A glycine, the one residue with no side chain, left an opening among the charged and hydrophobic groups on a helical face of the target, a bacterial four helix bundle protein.

Target sequence: MKIKSFKDLEIYQLSVVLAKVIYKLTEKLPREEKFIIRDQFIRAVTSIGANIAEGFGRDTTKEFIKFLYNSRGSLMEVEHFLNLSIELNYFKSEEIKEIENRCDVLGIKINNLIRSLKQRSITS

The starting design was a 67-residue minibinder, with two helices joined by a loop.

Starting sequence: MKKLNKKQEKQFKEIIADFIDDLAFLQSKVERRKQTGSKVMTDEFILEQLEKIVKTHKENLEKLFNQ

This is the structural model for those sequences.
């Protein structure tokens, strides 16, 4: 498959879907959390796609890999806020189960791309 | 036994570090399964990912040793 834009990357597309779902989920948070947890939650989830896009625009595969690690880190932050929201009793596990599944898929695919990019640079 | 030069020693350390990172990431997803009840992280899927990780890093080491 020929990749012409970061928008063609499956991990980017999945990151946008995850962001949309998190935006909708966080509307349910108490209003006092709107400028505390919701802000941080949204910053983390939107950073996933932003880092993918920025890394794609870089000159080298090595730089792209660095930004993919940043995306992975931001995904871990999203997972943290999901767990925190459960611990604070804002959501039940059943309400976010599909979102947790999306996080797992995205994380594995980001890591698979990192591994593939590193292996390609060795074979040359 | 062939002696690795400094460049090759650095490459070896990088391959091993990447292997460890891949395993640590997989471990973190397995640990999350307790909380999430993940439908994605099935036993079969975990073993499939482990096989891919081992294959990749073994191939990288083989290339290094065959230089």
């Amino acid at each position: 498959m020929k990749i012409k834009s970061f928008k063609d990357l499956e991990i980017y597309q999945l990151s946008v879907v995850l962001a949309k779902v998190i935006y909708k989920l966080t509307e349910k948070l108490p209003r006092e959390e709107k400028f505390i947890i919701r802000d941080q939650f949204i910053r983390a989830v939107t950073s996933i796609g932003a880092n993918i896009a920025e890394g794609f625009g870089r000159d080298t595969t090595k730089e792209f890999i660095k930004f993919l690690y940043n995306s992975r880190g931001s995904l871990m932050e999203v997972e943290h806020f999901l767990n925190l929201s459960i611990e604070l009793n804002y959501f039940k596990s059943e309400e976010i189960k599909e979102i947790e599944n999306r996080c797992d898929v995205l994380g594995i695919k980001i890591n698979n791309l990192i591994r593939s990019l590193k292996q390609r640079s060795i074979t040359s | 036994m062939k002696k690795l030069n400094k460049k090759q020693e650095k490459q070896f350390k990088e391959i091993i570090a990447d292997f460890i990172d891949d395993l640590a990431f997989l471990q973190s997803k397995v640990e999350r399964r307790k909380q999430t009840g993940s439908k994605v992280m099935t036993d079969e899927f975990i073993l499939e990912q482990l096989e891919k990780i081992v294959k990749t890093h073994k191939e990288n080491l083989e290339k290094l040793f065959n230089q």

Binder F25 lay over that glycine, target G107. Nearby, binder D21 and D22 paired with target arginines, while binder K29 and R32 faced an acidic patch. All structures and outcomes here were computed by prediction, and no binding was measured. Each variant was made from, and compared with, the best design up to that point, called the parent sequence.

## Variant 1

The replacements D21->L, Q35->T and N60->L changed residues that, respectively, formed a salt bridge with target R72, hydrogen-bonded to target N83 and rested against target I122. The result was a far poorer predicted binder, with no reliable placement on the target. Losing the polar pairings may have been responsible.

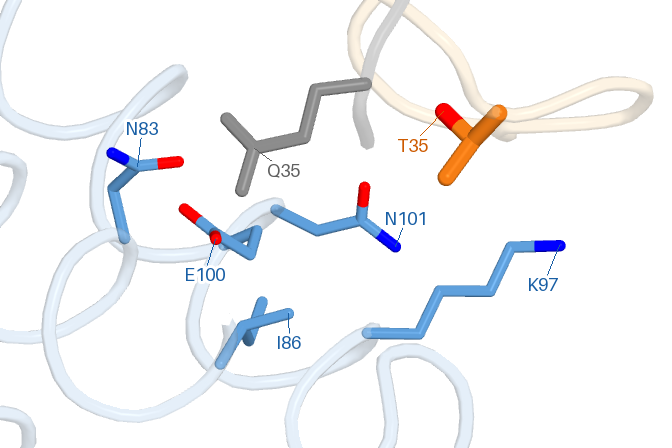
Q35->T overlaid on the parent's pose, with the old side chain gray, the new one orange, and target residues including N83 and E100 blue. In every panel, a dashed line is a polar contact in that particular model; some don't hold up in repeat predictions, and the text doesn't count them.

## Variant 2

D18->W replaced an aspartate paired with target K118, and T56->S trimmed a side chain touching target R115 and Q119. Together they were predicted to boost binding, and both entered the parent sequence.

W18 lay against target K118 and I122, S56 kept the R115 contact, and binder D21 gained a hydrogen bond to target Y69. A broad ring covering an isoleucine and the nonpolar stem of a lysine could outweigh a lost salt bridge, although neither replacement was tested alone.

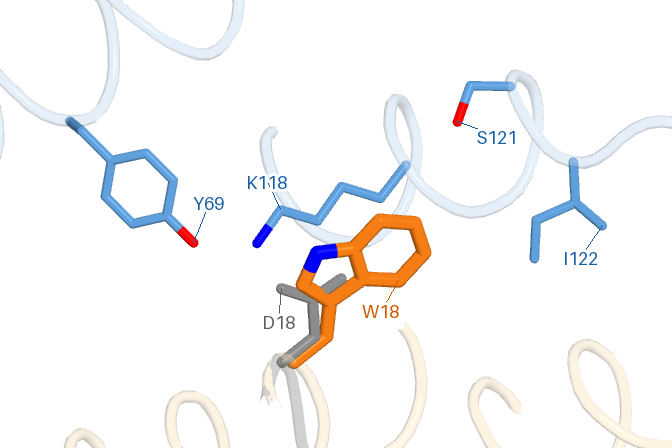
D18->W beside target Y69, K118, S121 and I122.

## Variant 3

K39->S removed a positive loop residue close to target K97. It came with K52->E and S56->D, at positions that grazed and pressed against target R115, respectively. The combination was computed to be favorable and became the parent sequence.

S39 hydrogen-bonded to target N101 through both backbone and side chain, while D56 formed a salt bridge with target R115, which E52 still only grazed. Binder G37 and S38 gained hydrogen bonds to target K97 and N101. Relief of charge repulsion may have let the loop settle.

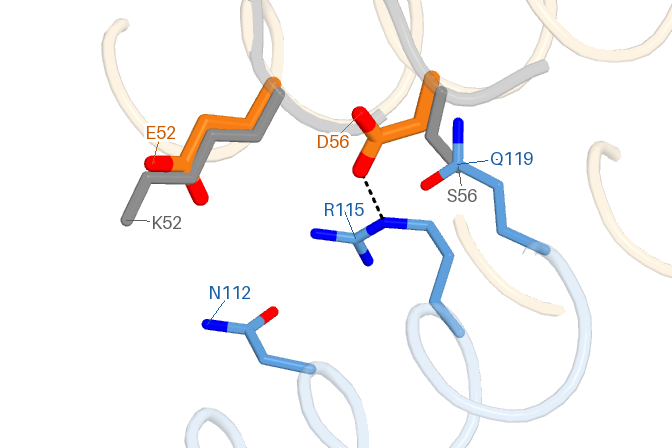
S56->D and K52->E near target N112, R115 and Q119.

## Variant 4

Q11->M altered a residue skimming target S121 and I122, and S39->Q lengthened a partner of target N101. Predicted binding was essentially unchanged, so the parent sequence stood.

M11 stayed peripheral. Q39 kept the N101 hydrogen bonds and leaned on target K97, but binder G37 and R32 lost some polar contacts, perhaps offsetting the gain.

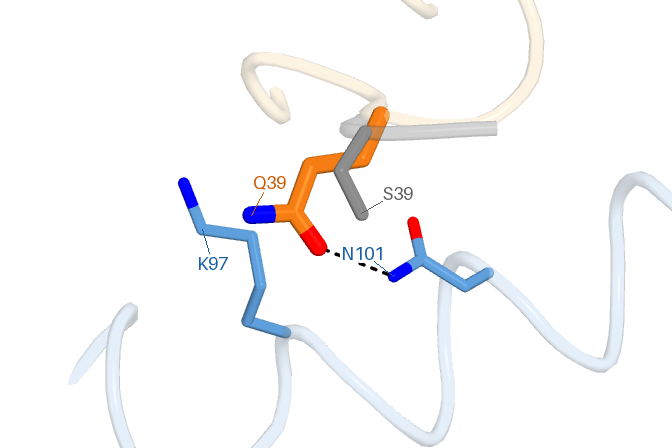
S39->Q with target K97 and N101.

## Variant 5

D22->H replaced the aspartate that hydrogen-bonded to target N111 and paired with target R115; K63->S shortened a residue lying on target I122. This variant was a poorer predicted binder and was dropped.

H22 touched R115 without either polar interaction, and S63 scarcely reached the target. A mostly neutral histidine was probably a weak substitute for a carboxylate beside arginine.

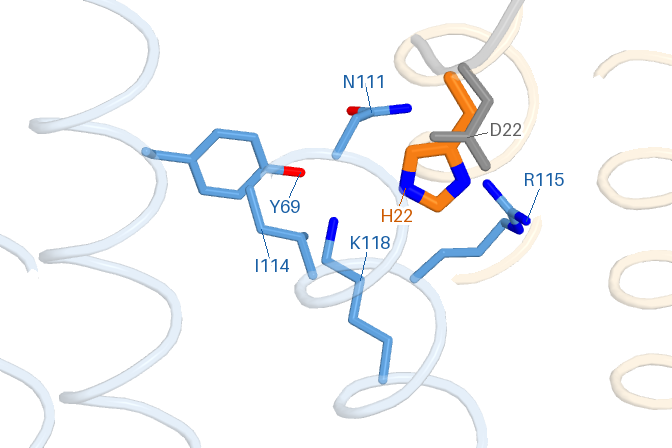
D22->H among target Y69, N111, I114, R115 and K118.

## Variant 6

D22->Y changed the same partner of target N111 and R115, while F25->T removed the ring seated among target R72, M76, G107, I108 and N111. The pair was computed to be strongly unfavorable. No dependable complex emerged, plausibly because a salt bridge and the central hydrophobic contact were removed together.

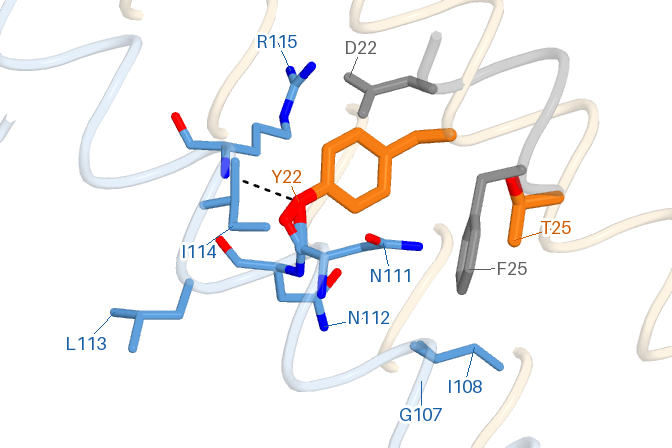
D22->Y and F25->T near target G107, I108, N111 and R115.

## Variant 7

D21->N and D22->N neutralized the aspartates that engaged target Y69 and R72, and N111 and R115, respectively. V40->A shrank a loop residue touching target N101 and V105. These replacements were predicted to diminish binding sharply, leaving the binder's position uncertain. Asparagine nearly matches aspartate in shape, which suggested that charge mattered, though the lost valine may have contributed.

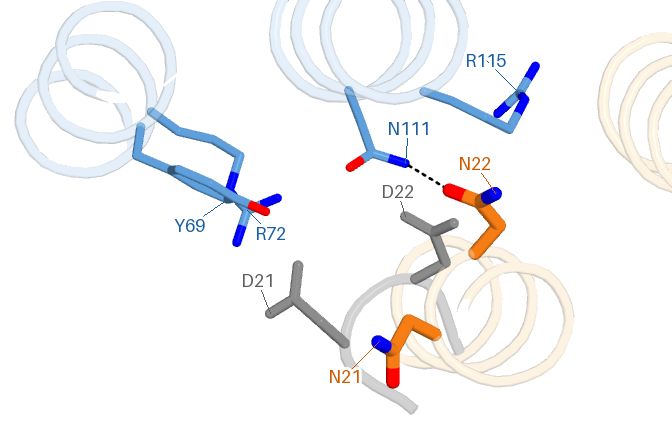
D21->N and D22->N facing target Y69, R72, N111 and R115.

## Variant 8

R32->I replaced an arginine that formed salt bridges with target E79, E100 and D104. Q11->R and E52->D changed residues at the fringe, near target I122 and R115. The variant was a much poorer predicted binder.

I32 merely brushed target M76 and E79, and the other two positions remained marginal. The likeliest cause was the loss of a long, positive side chain from the acidic patch.

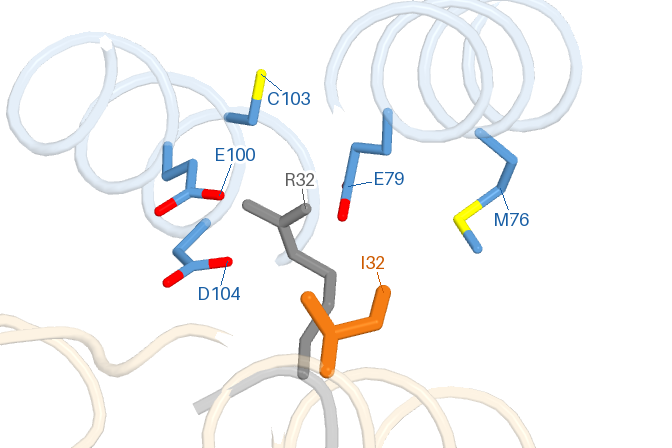
R32->I with target M76, E79, E100, C103 and D104.

## Variant 9

D22->E extended the partner of target N111 and R115 by one carbon, and M41->A cut back a residue resting on target D104. The computed effect was highly unfavorable.

E22 retained the R115 salt bridge but not the N111 hydrogen bond, A41 hardly met the target, and binder D21 lost its bond to target Y69. Position 22 may have required aspartate's exact reach, although the missing methionine was an equally possible cause.

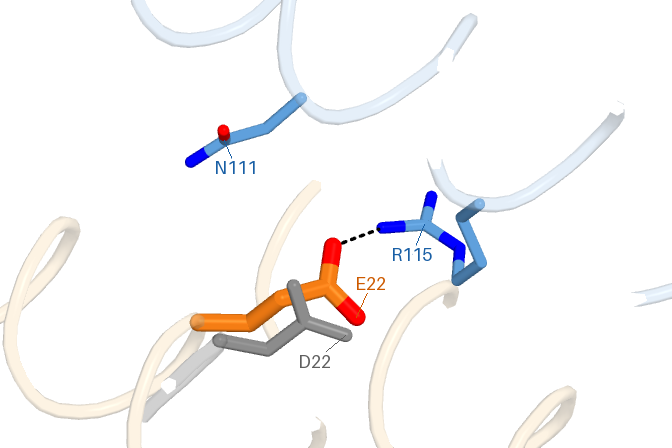
D22->E beside target N111 and R115.

## Variant 10

S39->T added a methyl group to a partner of target N101, F45->V reduced a side chain lying on target I108, and D56->S removed a carboxylate paired with target R115. The result was a better predicted binder, and all three were carried into the parent sequence.

T39 preserved the N101 hydrogen bonds, and S56 still touched R115. V45 largely withdrew from I108, which binder M41 now contacted. Repacking there may have helped, but the contacts did not clearly explain the gain.

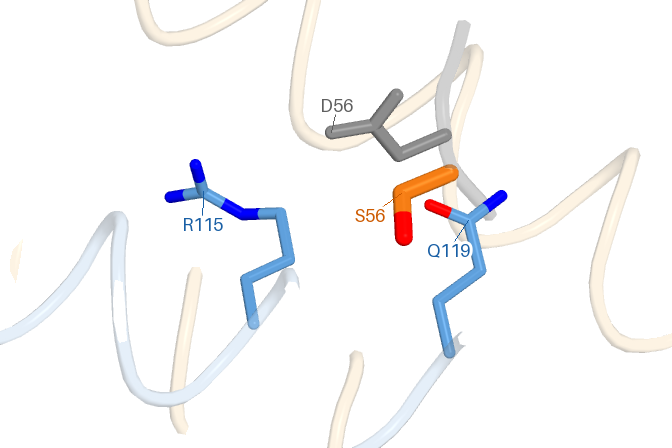
D56->S with target R115 and Q119.

## Variant 11

W18->E put an acid in place of the ring on target K118 and I122, and F25->D did likewise over target R72, G107 and N111. S38->Y enlarged a serine hydrogen-bonded to target N101 and D104. Binding was predicted to diminish greatly, and no trustworthy arrangement was found. Stripping away both aromatic contacts probably hurt, especially as burying a carboxylate is costly.

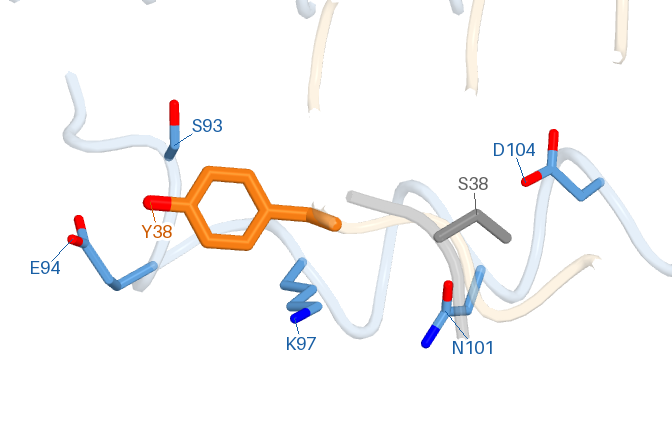
S38->Y overlaid on the parent's pose, near target K97, N101 and D104.

## Variant 12

F25->Y added a hydroxyl to the ring over target G107, Q49->H changed a neighbor of target I108, and E59->R reversed the charge of a residue hydrogen-bonded to target Q119. This set was computed to be very unfavorable.

Y25 and H49 kept their predecessors' contacts, whereas R59 lost the hydrogen bond. That loss or a poorly accommodated hydroxyl might have mattered, but the size of the decline was not evident from the contacts.

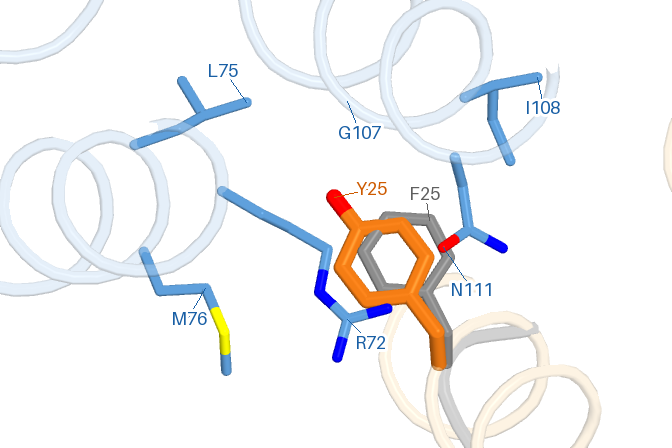
F25->Y among target R72, M76, G107, I108 and N111.

## Variant 13

Q11->G changed a residue grazing target I122, D21->L the partner of target Y69 and R72, and R32->H the arginine in the target's acidic patch. A far poorer predicted binder resulted.

G11 made no lasting contact. L21 still met Y69 and R72, and H32 hydrogen-bonded to target E100, but neither formed a salt bridge. Binder D22 also lost its bonds to target N111 and R115, suggesting that the first helix had shifted.

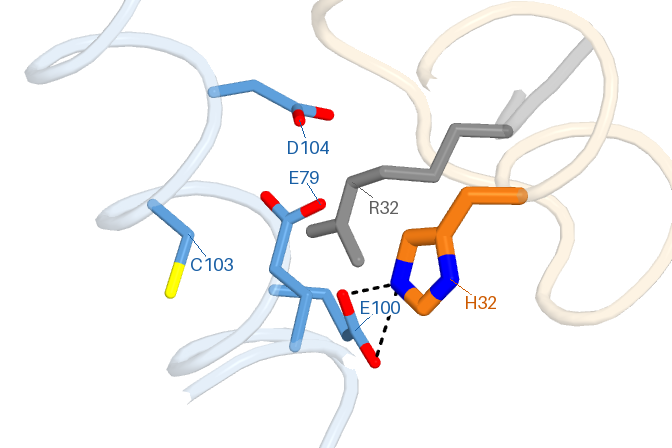
R32->H with target E79, E100, C103 and D104.

## Variant 14

D21->A and D22->S put small neutral residues in place of the aspartates paired with target R72 and R115. They were predicted to diminish binding severely, and the binder could not be placed with confidence. With nothing else changed, this isolated the importance of the aspartate pair, though not each member's share.

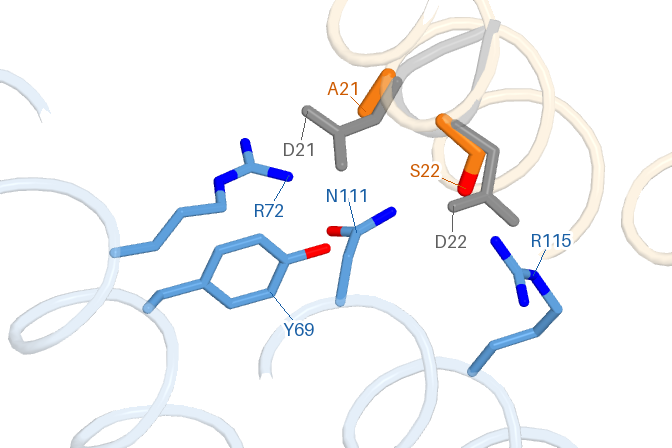
D21->A and D22->S overlaid on the parent's pose, beside target Y69, R72, N111 and R115.

## Variant 15

W18->F reduced the ring on target K118 and I122, and S38->F replaced the serine bonded to target N101 and D104. The two were computed to be strongly unfavorable.

F18 touched target I114, R115 and K118 but left I122. F38 rested on target K97 without the serine's hydrogen bonds, and binder R32, T36 and G37 also lost contacts. Bulk at position 38 may have pried the loop away.

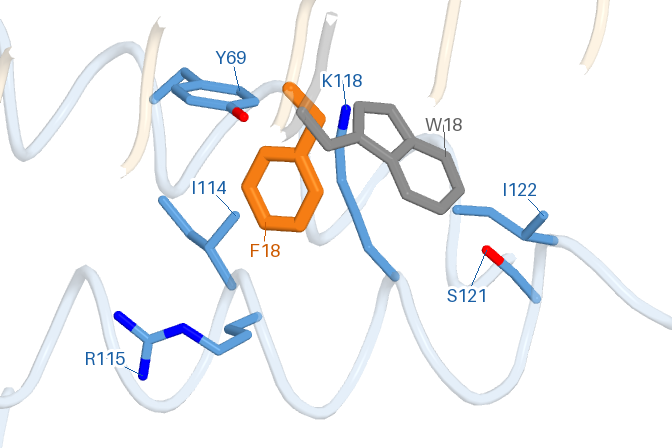
W18->F near target I114, R115, K118 and I122.

## Variant 16

Q11->E, F25->T and T36->E changed residues that, respectively, skimmed target I122, covered target G107 and leaned on target E100. This was a much poorer predicted binder, with no credible bound position. Threonine probably could not fill the space over the glycine, and E36 may have been repelled by the acidic patch.

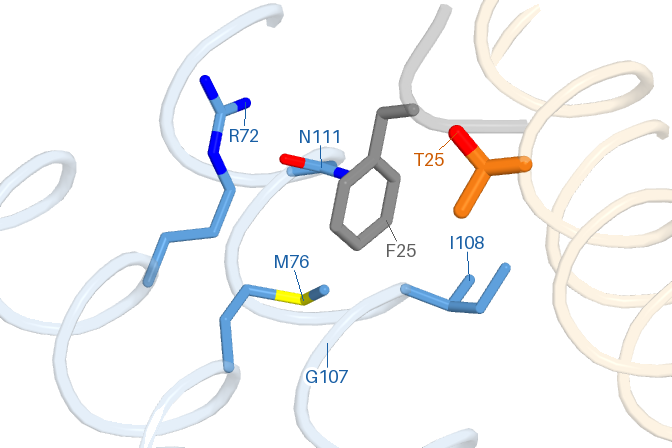
F25->T among target R72, M76, G107, I108 and N111.

## Variant 17

D22->K reversed the charge facing target N111 and R115, while E52->Q and I53->L altered residues only just reaching R115. Predicted binding diminished steeply, and the geometry of the complex was unresolved. Repulsion between lysine and arginine was a plausible cause, on top of losing the aspartate's bonds.

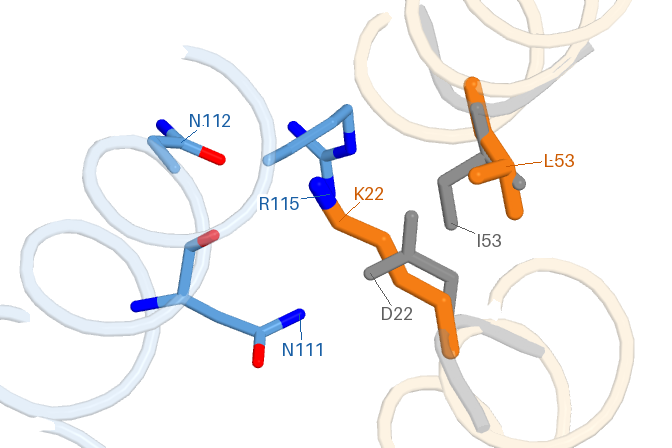
D22->K and I53->L overlaid on the parent's pose, near target N111, N112 and R115.

## What this target wanted from a binder

The best design was variant 10, a far better predicted binder than the start, with a confidently modelled interface. It carried D18->W, K39->T, F45->V, K52->E and T56->S.

Final sequence: MKKLNKKQEKQFKEIIAWFIDDLAFLQSKVERRKQTGSTVMTDEVILEQLEEIVKSHKENLEKLFNQ

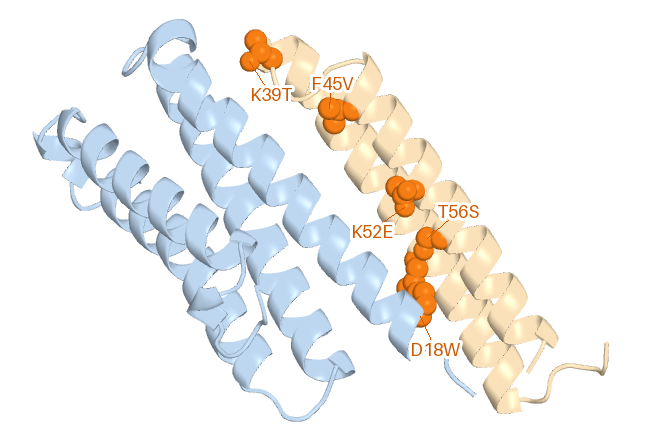
The final complex, with the target pale blue, the binder pale orange, and side chains that differ from the start as orange spheres.

The predictions favored a first helix that matched the target's pattern of charge: aspartates at 21 and 22 for target R72 and R115, and K29 and R32 for the acidic patch of target E79, E100 and D104. They also favored phenylalanine at 25 over target G107, and tryptophan at 18 against target K118 and I122.

In the binder's loop, the preferred designs had serine at 38 and a neutral hydrogen-bonding residue at 39 for target N101, with hydrophobic V40 and M41 on target V105 and I108. The second helix accepted several changes and needed no salt bridge at 56.

The changes to avoid, as predicted, were replacing either aspartate, removing the arginine at 32, putting a polar group at 25, and crowding position 38 with a ring. Because replacements always came in groups, each single-position preference remained an inference.